Designing a minibinder against a Bacteroidota Hpt domain

The surface that the binder covers is made of helices, with a largely nonpolar middle and polar and charged side chains around it. It belongs to an Hpt domain-containing protein from Bacteroidota, and the binder is a helical miniprotein of 69 residues.

Target sequence: MTPGSDKIYRLNKLIEFIGDDTASVTNMVGVFLHSTPDLVDQIRQGFADNDLVKVGKAAHMLKPTLDIFGIDSMYDTIRAIELNAKNMEHLDQLGDQINALSNELDRVYAQIKTDFPTA

Starting binder: MSRFLRRRLARFRNPRARREAERFFESYPDFEEWLLRNGNFAELSPELFEAFVRALAFAYEAWEREERQ

The predicted pose of the binder on its target:
Amino acid sequence: MTPGSDKIYRLNKLIEFIGDDTASVTNMVGVFLHSTPDLVDQIRQGFADNDLVKVGKAAHMLKPTLDIFGIDSMYDTIRAIELNAKNMEHLDQLGDQINALSNELDRVYAQIKTDFPTA
Amino acid sequence: MSRFLRRRLARFRNPRARREAERFFESYPDFEEWLLRNGNFAELSPELFEAFVRALAFAYEAWEREERQ
């Protein structure tokens, strides 16, 4: 059985930079849990306010976090959100794309909280 | 760049990593604003903060290279 094979996030890239010390990994996972919702909230607020610049900026900033935490399922979605907001294209899809991102990240947060209950 | 971030970057052990981080935050001030809004970054040890900033800049630059193609 491969550890983490059913997980919707991965820590191997994070560990390459910070090491696999349990306290360090737990601290950084906690940072993810507390800082990532801020960016998603900015995306949602930008969309609700029809502020596509805000949507694009927040999506742009979220991309490296998704990479570090191995959330590969949202790779295409976050790119689409950023590009569609920046280029003002496919706006009829943007709301659903943002909802998909938010829903997947909620699942990631839940799985992380199960895996790191003290984070 | 804020006084807080300058002080955290001054504690980097690697001078090249420090200069790269300074350039990163100067080029992308929205990332500094994000760090400041989320106070749990301030609780990271100097070593862990340095490692995370390196990871952040590396991942960001990888995205930028891909988008240029």

Binder helix 3 lies against target S35, D38, L39 and M61. Helix 4 and the loop after it cover target V31 and M28, and helix 5 runs from target I18 and F17, across I68 and P64, to K63, Y75 and R79.

All the structures and outcomes here come from a model, and none is measured in an experiment. Each candidate is compared with the parent, the best design so far, and its mutations are carried forward only if it improves on that parent.

The first candidate is F52->Y, in binder helix 5, where the phenylalanine rests on target M28. Computed binding stays about level. The tyrosine keeps M28 and also reaches target L14 and I68, so there seems to be room for the hydroxyl, though the wider contact brings no evident benefit. The parent keeps F52.

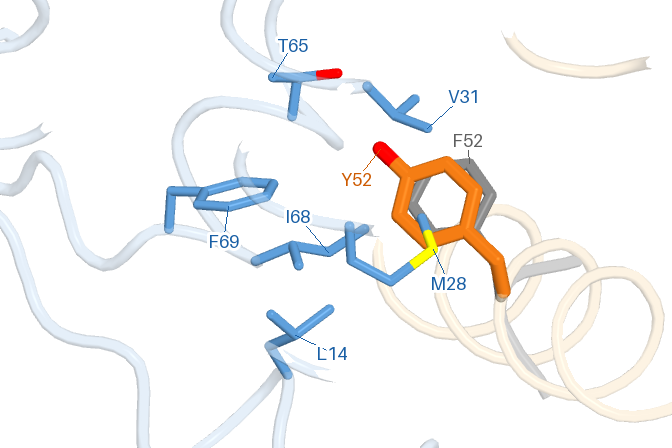
F52->Y beside target L14, M28 and I68, with the old side chain in gray, the new one in orange and target residues in blue. Dashes in these pictures mark polar contacts in a single prediction; some don't hold up in repeat predictions, and the text doesn't count them.

Next come F31->I and A55->R together. Binder F31, in helix 3, lies against target M61 and P64, while A55, in helix 5, meets F17 and I68. The pair is predicted to weaken binding greatly. The binder sits in a different pose, and neither new residue holds a steady contact. A long, charged arginine may not fit a small nonpolar site, but the loss of the ring at 31 could matter as much.

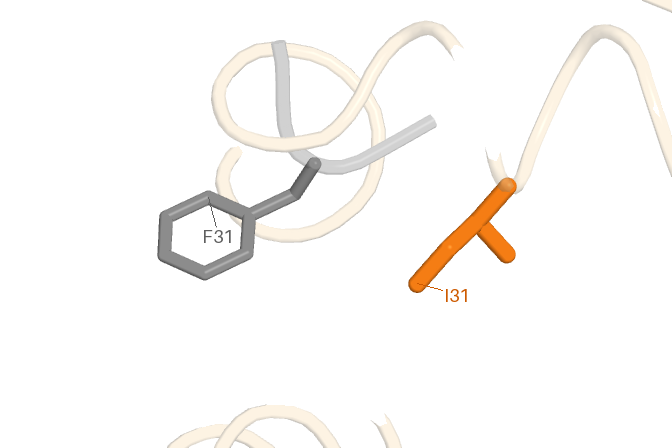
F31->I, with the old binder laid onto the new pose and no target residue close enough to draw.

Another candidate combines N38->H with L48->Y. The binder's loop residue N38 touches target S35 and hydrogen-bonds to D38, and L48, in helix 5, nestles among target I18, S24 and M28. This design is far less likely to bind, by the model, which finds no reliable placement for it. That leaves no contacts to interpret and no way to divide the blame.

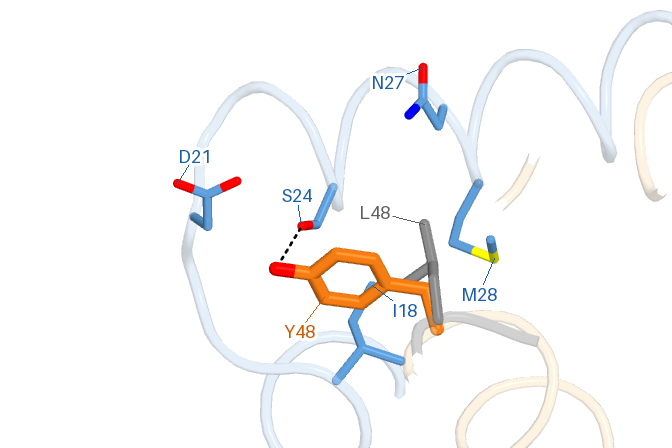
L48->Y with target I18, D21, S24, N27 and M28.

W34->F changes a helix 3 tryptophan that lies against target S35, L39 and M61 and hydrogen-bonds to the S35 backbone. Computed binding goes down. Phenylalanine touches the same residues but has no ring NH to donate, and the loss of that bond is a likely cause. Binder N38 also loses its bond to target D38, and binder L44 leaves V31.

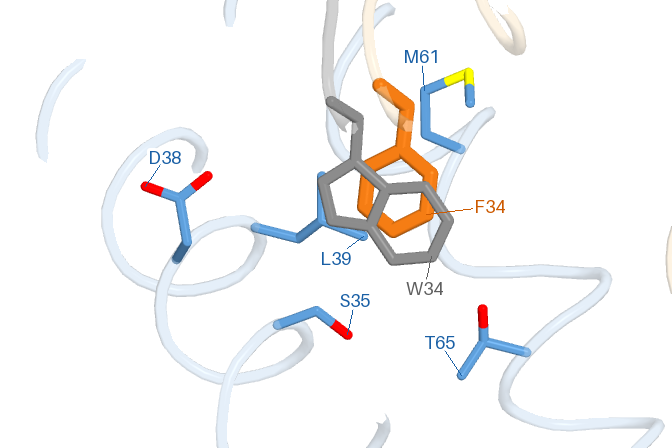
W34->F with target S35, D38, L39 and M61.

W34->L puts an aliphatic side chain in place of that same tryptophan, with its backbone bond and its packing on target S35, L39 and M61. The result is a much poorer predicted binder. Leucine touches only target D38 and L39. Taken with the phenylalanine, this suggests that both the hydrogen bond and the broad aromatic face contribute.

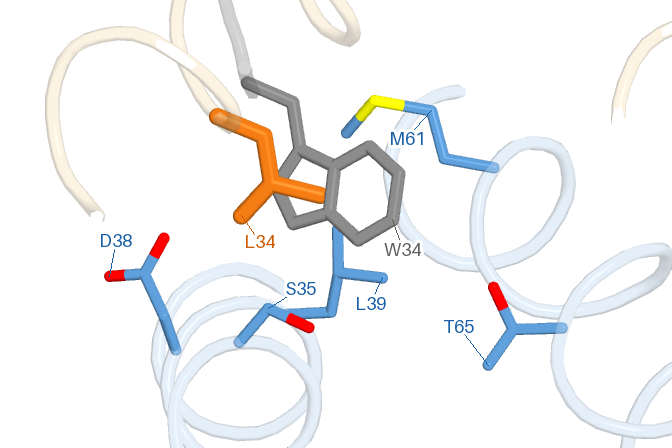
W34->L with target S35, D38, L39 and M61.

F31->M and L48->I alter the binder's contacts with target M61 and P64 on one side, and with I18, S24 and M28 on the other. Together they are predicted to destabilize the complex severely. The methionine misses P64 and the isoleucine misses I18. Binder R37 gains contacts with target D38 and Q42, but W34 loses its backbone bond and A59 leaves target I68. Both swaps stay hydrophobic, so shape probably matters at one or both sites.

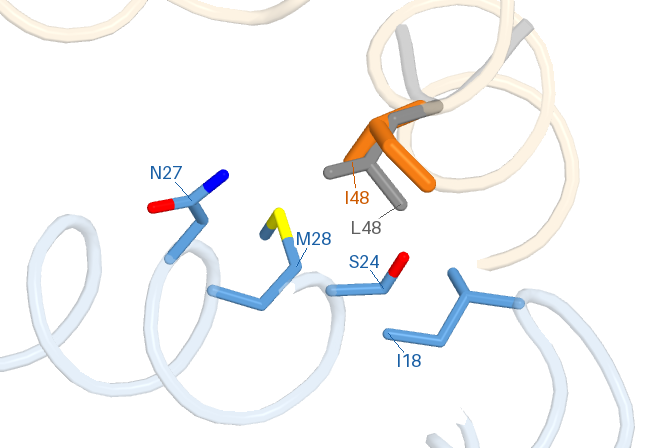
L48->I with target I18, S24, N27 and M28.

L48->G, on its own, removes the side chain that sits among target I18, S24 and M28. The model makes this candidate less likely to bind. Glycine only grazes M28, so the likely cost is the lost nonpolar packing, perhaps along with a less stable helix.

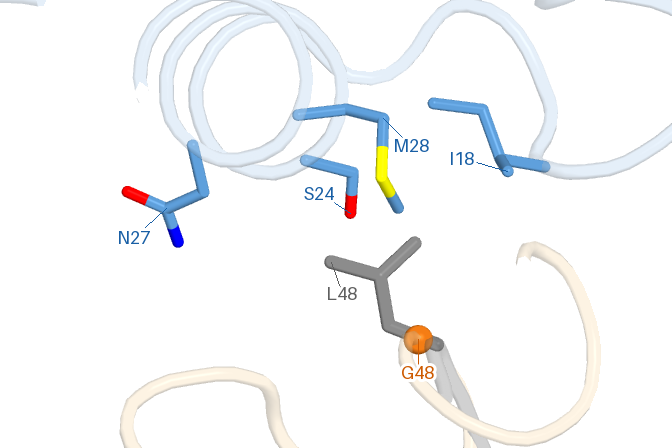
L48->G with target I18, S24, N27 and M28.

F58->V shrinks a helix 5 residue whose partner is target F17. Predicted binding is essentially unchanged. Valine still touches F17, which suggests that this contact does not need an aromatic ring. The parent stays as it is.

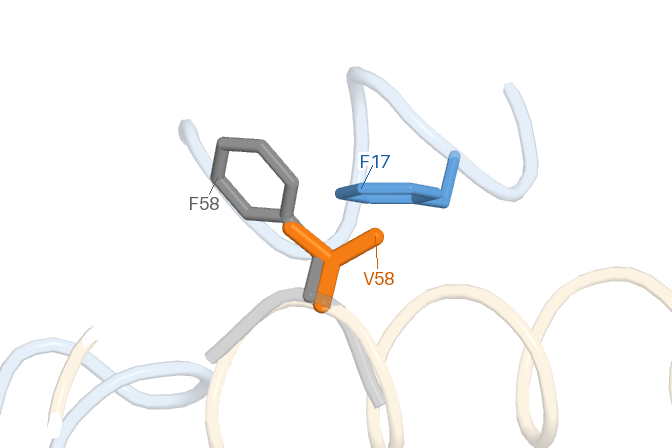
F58->V next to target F17.

A51->E and A55->S make two helix 5 alanines polar. The first touches target I18, and the second F17 and I68. Computed binding falls. The glutamate lies against F17 and I18, while the serine keeps F17 but loses I68. Polar groups give up favorable contact with water when pressed onto a nonpolar patch, which could explain a cost from either mutation.

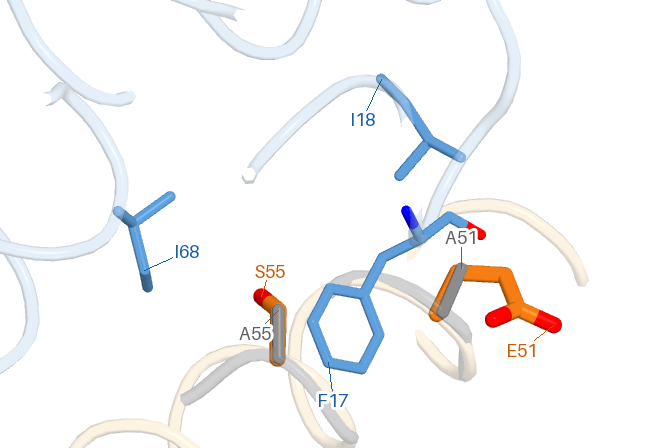
A55->S and A51->E with target F17, I18 and I68.

W63->L lies near the end of helix 5, where the binder's tryptophan touches target K63, Y75 and R79 and hydrogen-bonds to the K63 backbone. This mutation is predicted to strengthen binding, and the candidate becomes the parent. Leucine packs against target K63 and P64, giving up the hydrogen bond and the contacts with Y75 and R79. Binder A55 also leaves target I68, and A59 leaves target D67. A compact side chain may seat more easily here, but the contacts alone do not explain the gain.

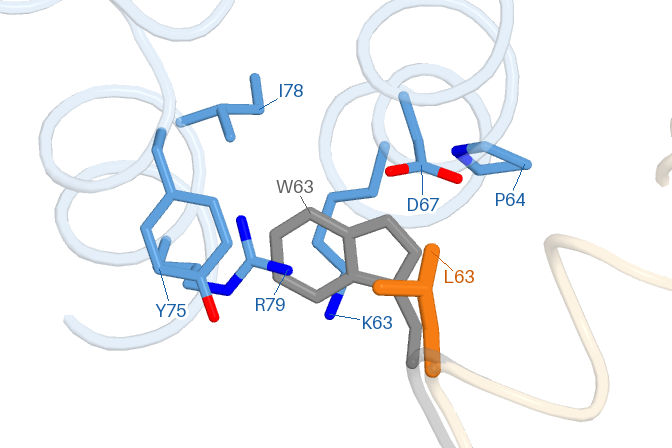
W63->L with target K63, P64, D67, Y75 and R79.

Y60->H and E67->D are both in helix 5. Binder Y60 hydrogen-bonds to target H60 and lies against it and P64. Binder E67 forms a salt bridge with target K63 but sits near the like charge of target E82. Computed binding goes up, and both mutations join W63->L in the parent.

The new histidine keeps the tyrosine's contacts. The shorter aspartate bridges to both target K63 and R79 and is no longer close to E82. Elsewhere, binder A55 regains target I68, binder L63 touches target D67, and W34 loses M61. Better charge pairing is a plausible reason for the gain, although neither mutation is tested alone.

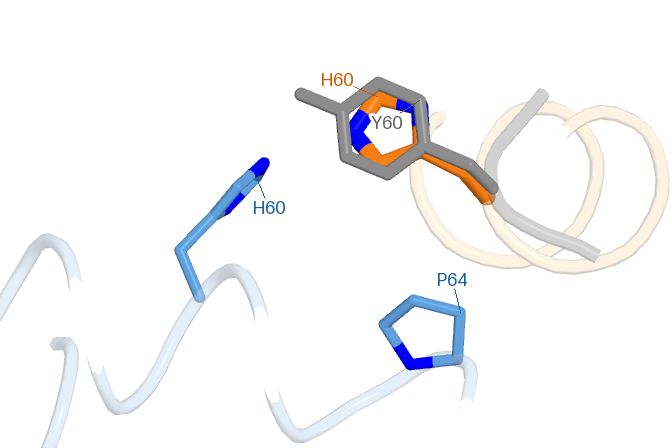
Y60->H with target H60 and P64.

On this parent, F58->A cuts the ring that meets target F17 down to a methyl group. The candidate is about as likely to bind as before, by the model, and is not kept. Even alanine touches F17, so, as with valine, bulk seems unnecessary here.

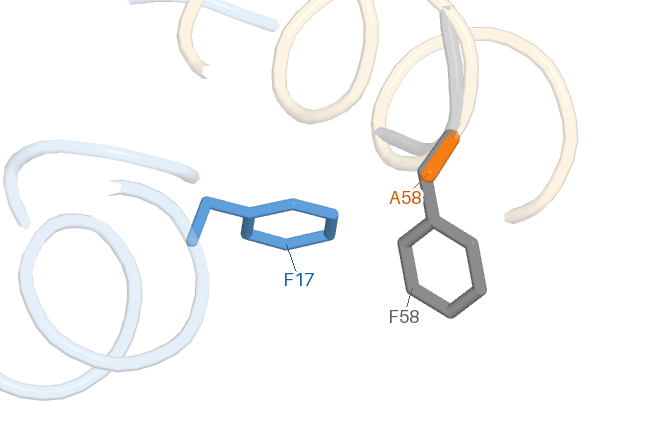
F58->A next to target F17.

Y28->N changes a binder loop residue that has no lasting contact with the target. Computed binding hardly moves. The asparagine makes no steady contact either, as expected for a position outside the interface. Binder H60 loses its packing on target P64 without evident cost, and the parent keeps Y28.

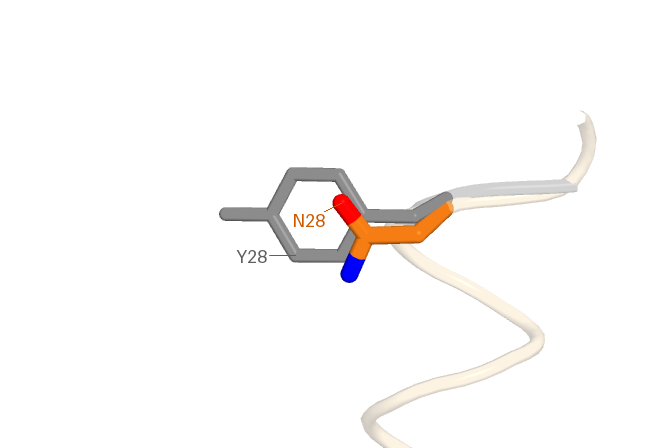
Y28->N, with no target residue close enough to draw.

E47->R reverses the charge of a helix 5 residue that also lacks a regular target partner. The result is neither a better nor a poorer predicted binder, so E47 stays. Yet the arginine forms a salt bridge with target D21 and hydrogen-bonds to S24 and the I18 backbone. These bonds may only repay the cost of displacing water and immobilizing a flexible side chain.

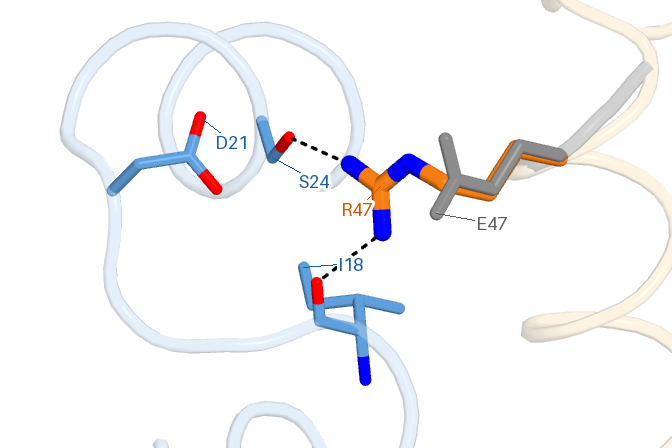
E47->R with target I18, D21 and S24.

A51->G removes the binder methyl group that rests on target I18. Predicted binding holds roughly steady, and the parent is retained. Glycine just brushes target F17 and I18, while binder L56 picks up I68. The methyl seems to contribute little, or the new contact makes up for it.

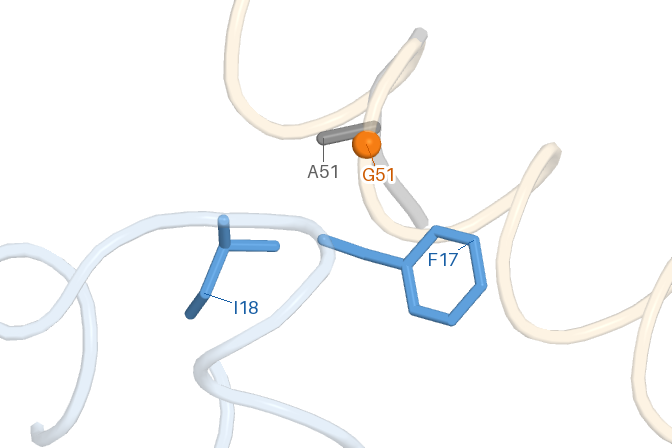
A51->G with target F17 and I18.

The next candidate pairs A51->G with W34->F. In the parent, A51 touches target I18, and W34 lies against S35 and L39 and bonds to the S35 backbone. Computed binding drops sharply. Phenylalanine keeps the packing without the bond, and glycine makes only glancing contact with F17 and I18.

Binder F24, S27 and Y28 now reach target P64 or H60, while F31 leaves P64, L44 leaves V31 and A59 leaves I68. The single mutations point to W34->F as the main cause, although its solo test used an earlier parent and the glycine may add to the damage.

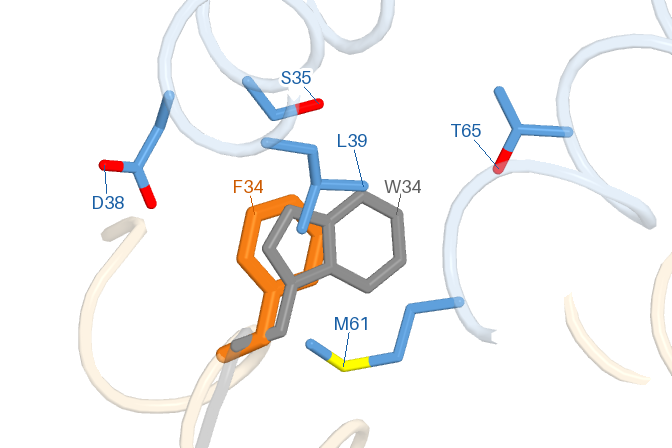
W34->F with target S35, D38, L39 and M61.

L56->A and L63->H replace two helix 5 leucines. Binder L56 touches target P64, and binder L63 touches target K63, P64 and D67. By the model, this design is much less likely to bind. The histidine keeps those contacts and adds a hydrogen bond to target R79, but the alanine has no steady partner. Binder F31 comes away from M61 and P64, and N38 stops packing on D38, while Y28 reaches target M61 and D30 pairs with target K57. Disrupted packing around P64 is a plausible cause, though it cannot be assigned to one mutation.

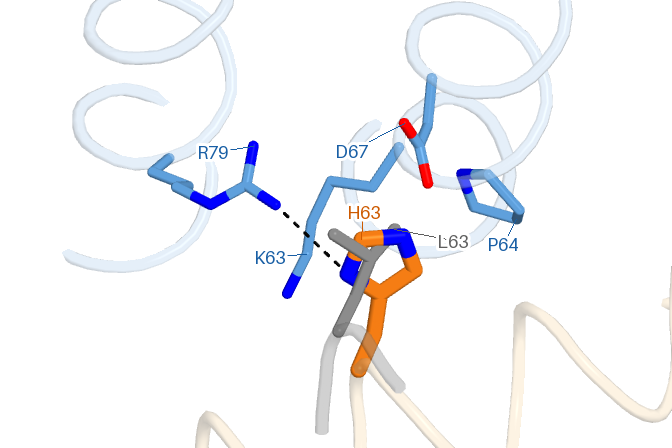
L63->H with target K63, P64, D67 and R79.

R37->T and L48->V come together. Binder R37, in helix 3, forms a salt bridge with target D38, and L48 in this parent contacts target I18, S24, N27 and M28. The predicted destabilization of the complex is large. Threonine makes no steady contact, valine retains only S24 and M28, and binder W34 loses its backbone bond. Valine misses I18 just as isoleucine and glycine do, which suggests that leucine's reach matters, but the lost salt bridge may count too.

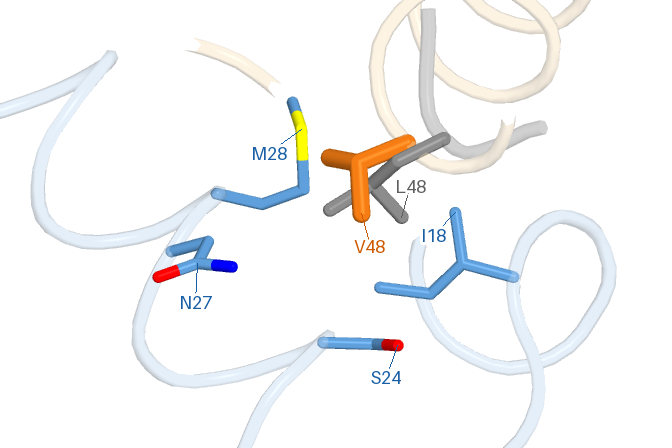
L48->V with target I18, S24, N27 and M28.

F31->M and F58->P replace the binder rings that meet target M61 and P64, and target F17, respectively. This candidate is a far poorer predicted binder. Methionine again keeps only M61, and proline has no steady contact. Binder R54 leaves F17, A55 leaves I68, and the bond between binder H60 and target H60 disappears, while Y28 and D30 gain contacts around target K57, H60 and M61. Since valine and alanine are tolerated at 58, any harm from proline probably comes from distorting the helix. The methionine may also contribute.

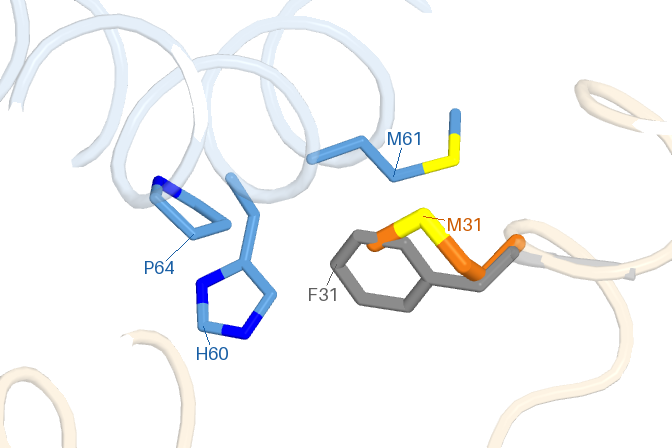
F31->M with target H60, M61 and P64.

The best design overall carries Y60->H, W63->L and E67->D. It is a better predicted binder than the start, and the model places it on the target with confidence.

Final binder: MSRFLRRRLARFRNPRARREAERFFESYPDFEEWLLRNGNFAELSPELFEAFVRALAFAHEALEREDRQ

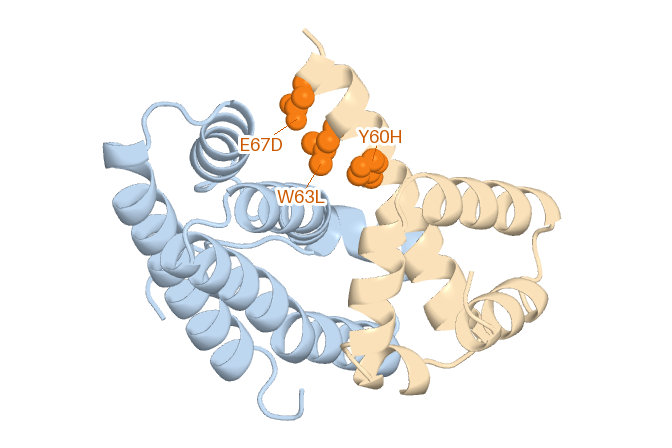
The final complex, with the target in pale blue, the binder in pale orange and the side chains that differ from the start as orange spheres.

The predictions favor tryptophan at binder position 34, where it covers target S35 and L39 and bonds to the backbone, and leucine at 48, where it reaches both I18 and M28. These positions have direct support from single mutations. The model also appears to favor an aromatic ring at 31 against target M61 and P64, a small nonpolar residue at 55 against F17 and I68, leucine at 56 and arginine at 37, although these are changed only in pairs.

Near the end of helix 5, the predictions prefer leucine to tryptophan at binder position 63. They also favor histidine at 60 together with aspartate at 67, whose charge meets target K63 and R79. Binder positions 28, 47, 51, 52 and 58 each accept a substitution with little predicted effect, so added contacts are not enough to expect a gain. The changes to avoid, by the model, are those that shrink W34 or L48 and, less certainly, those that pull the binder off target P64, press polar groups onto the F17, I18 and I68 patch, or put proline in helix 5.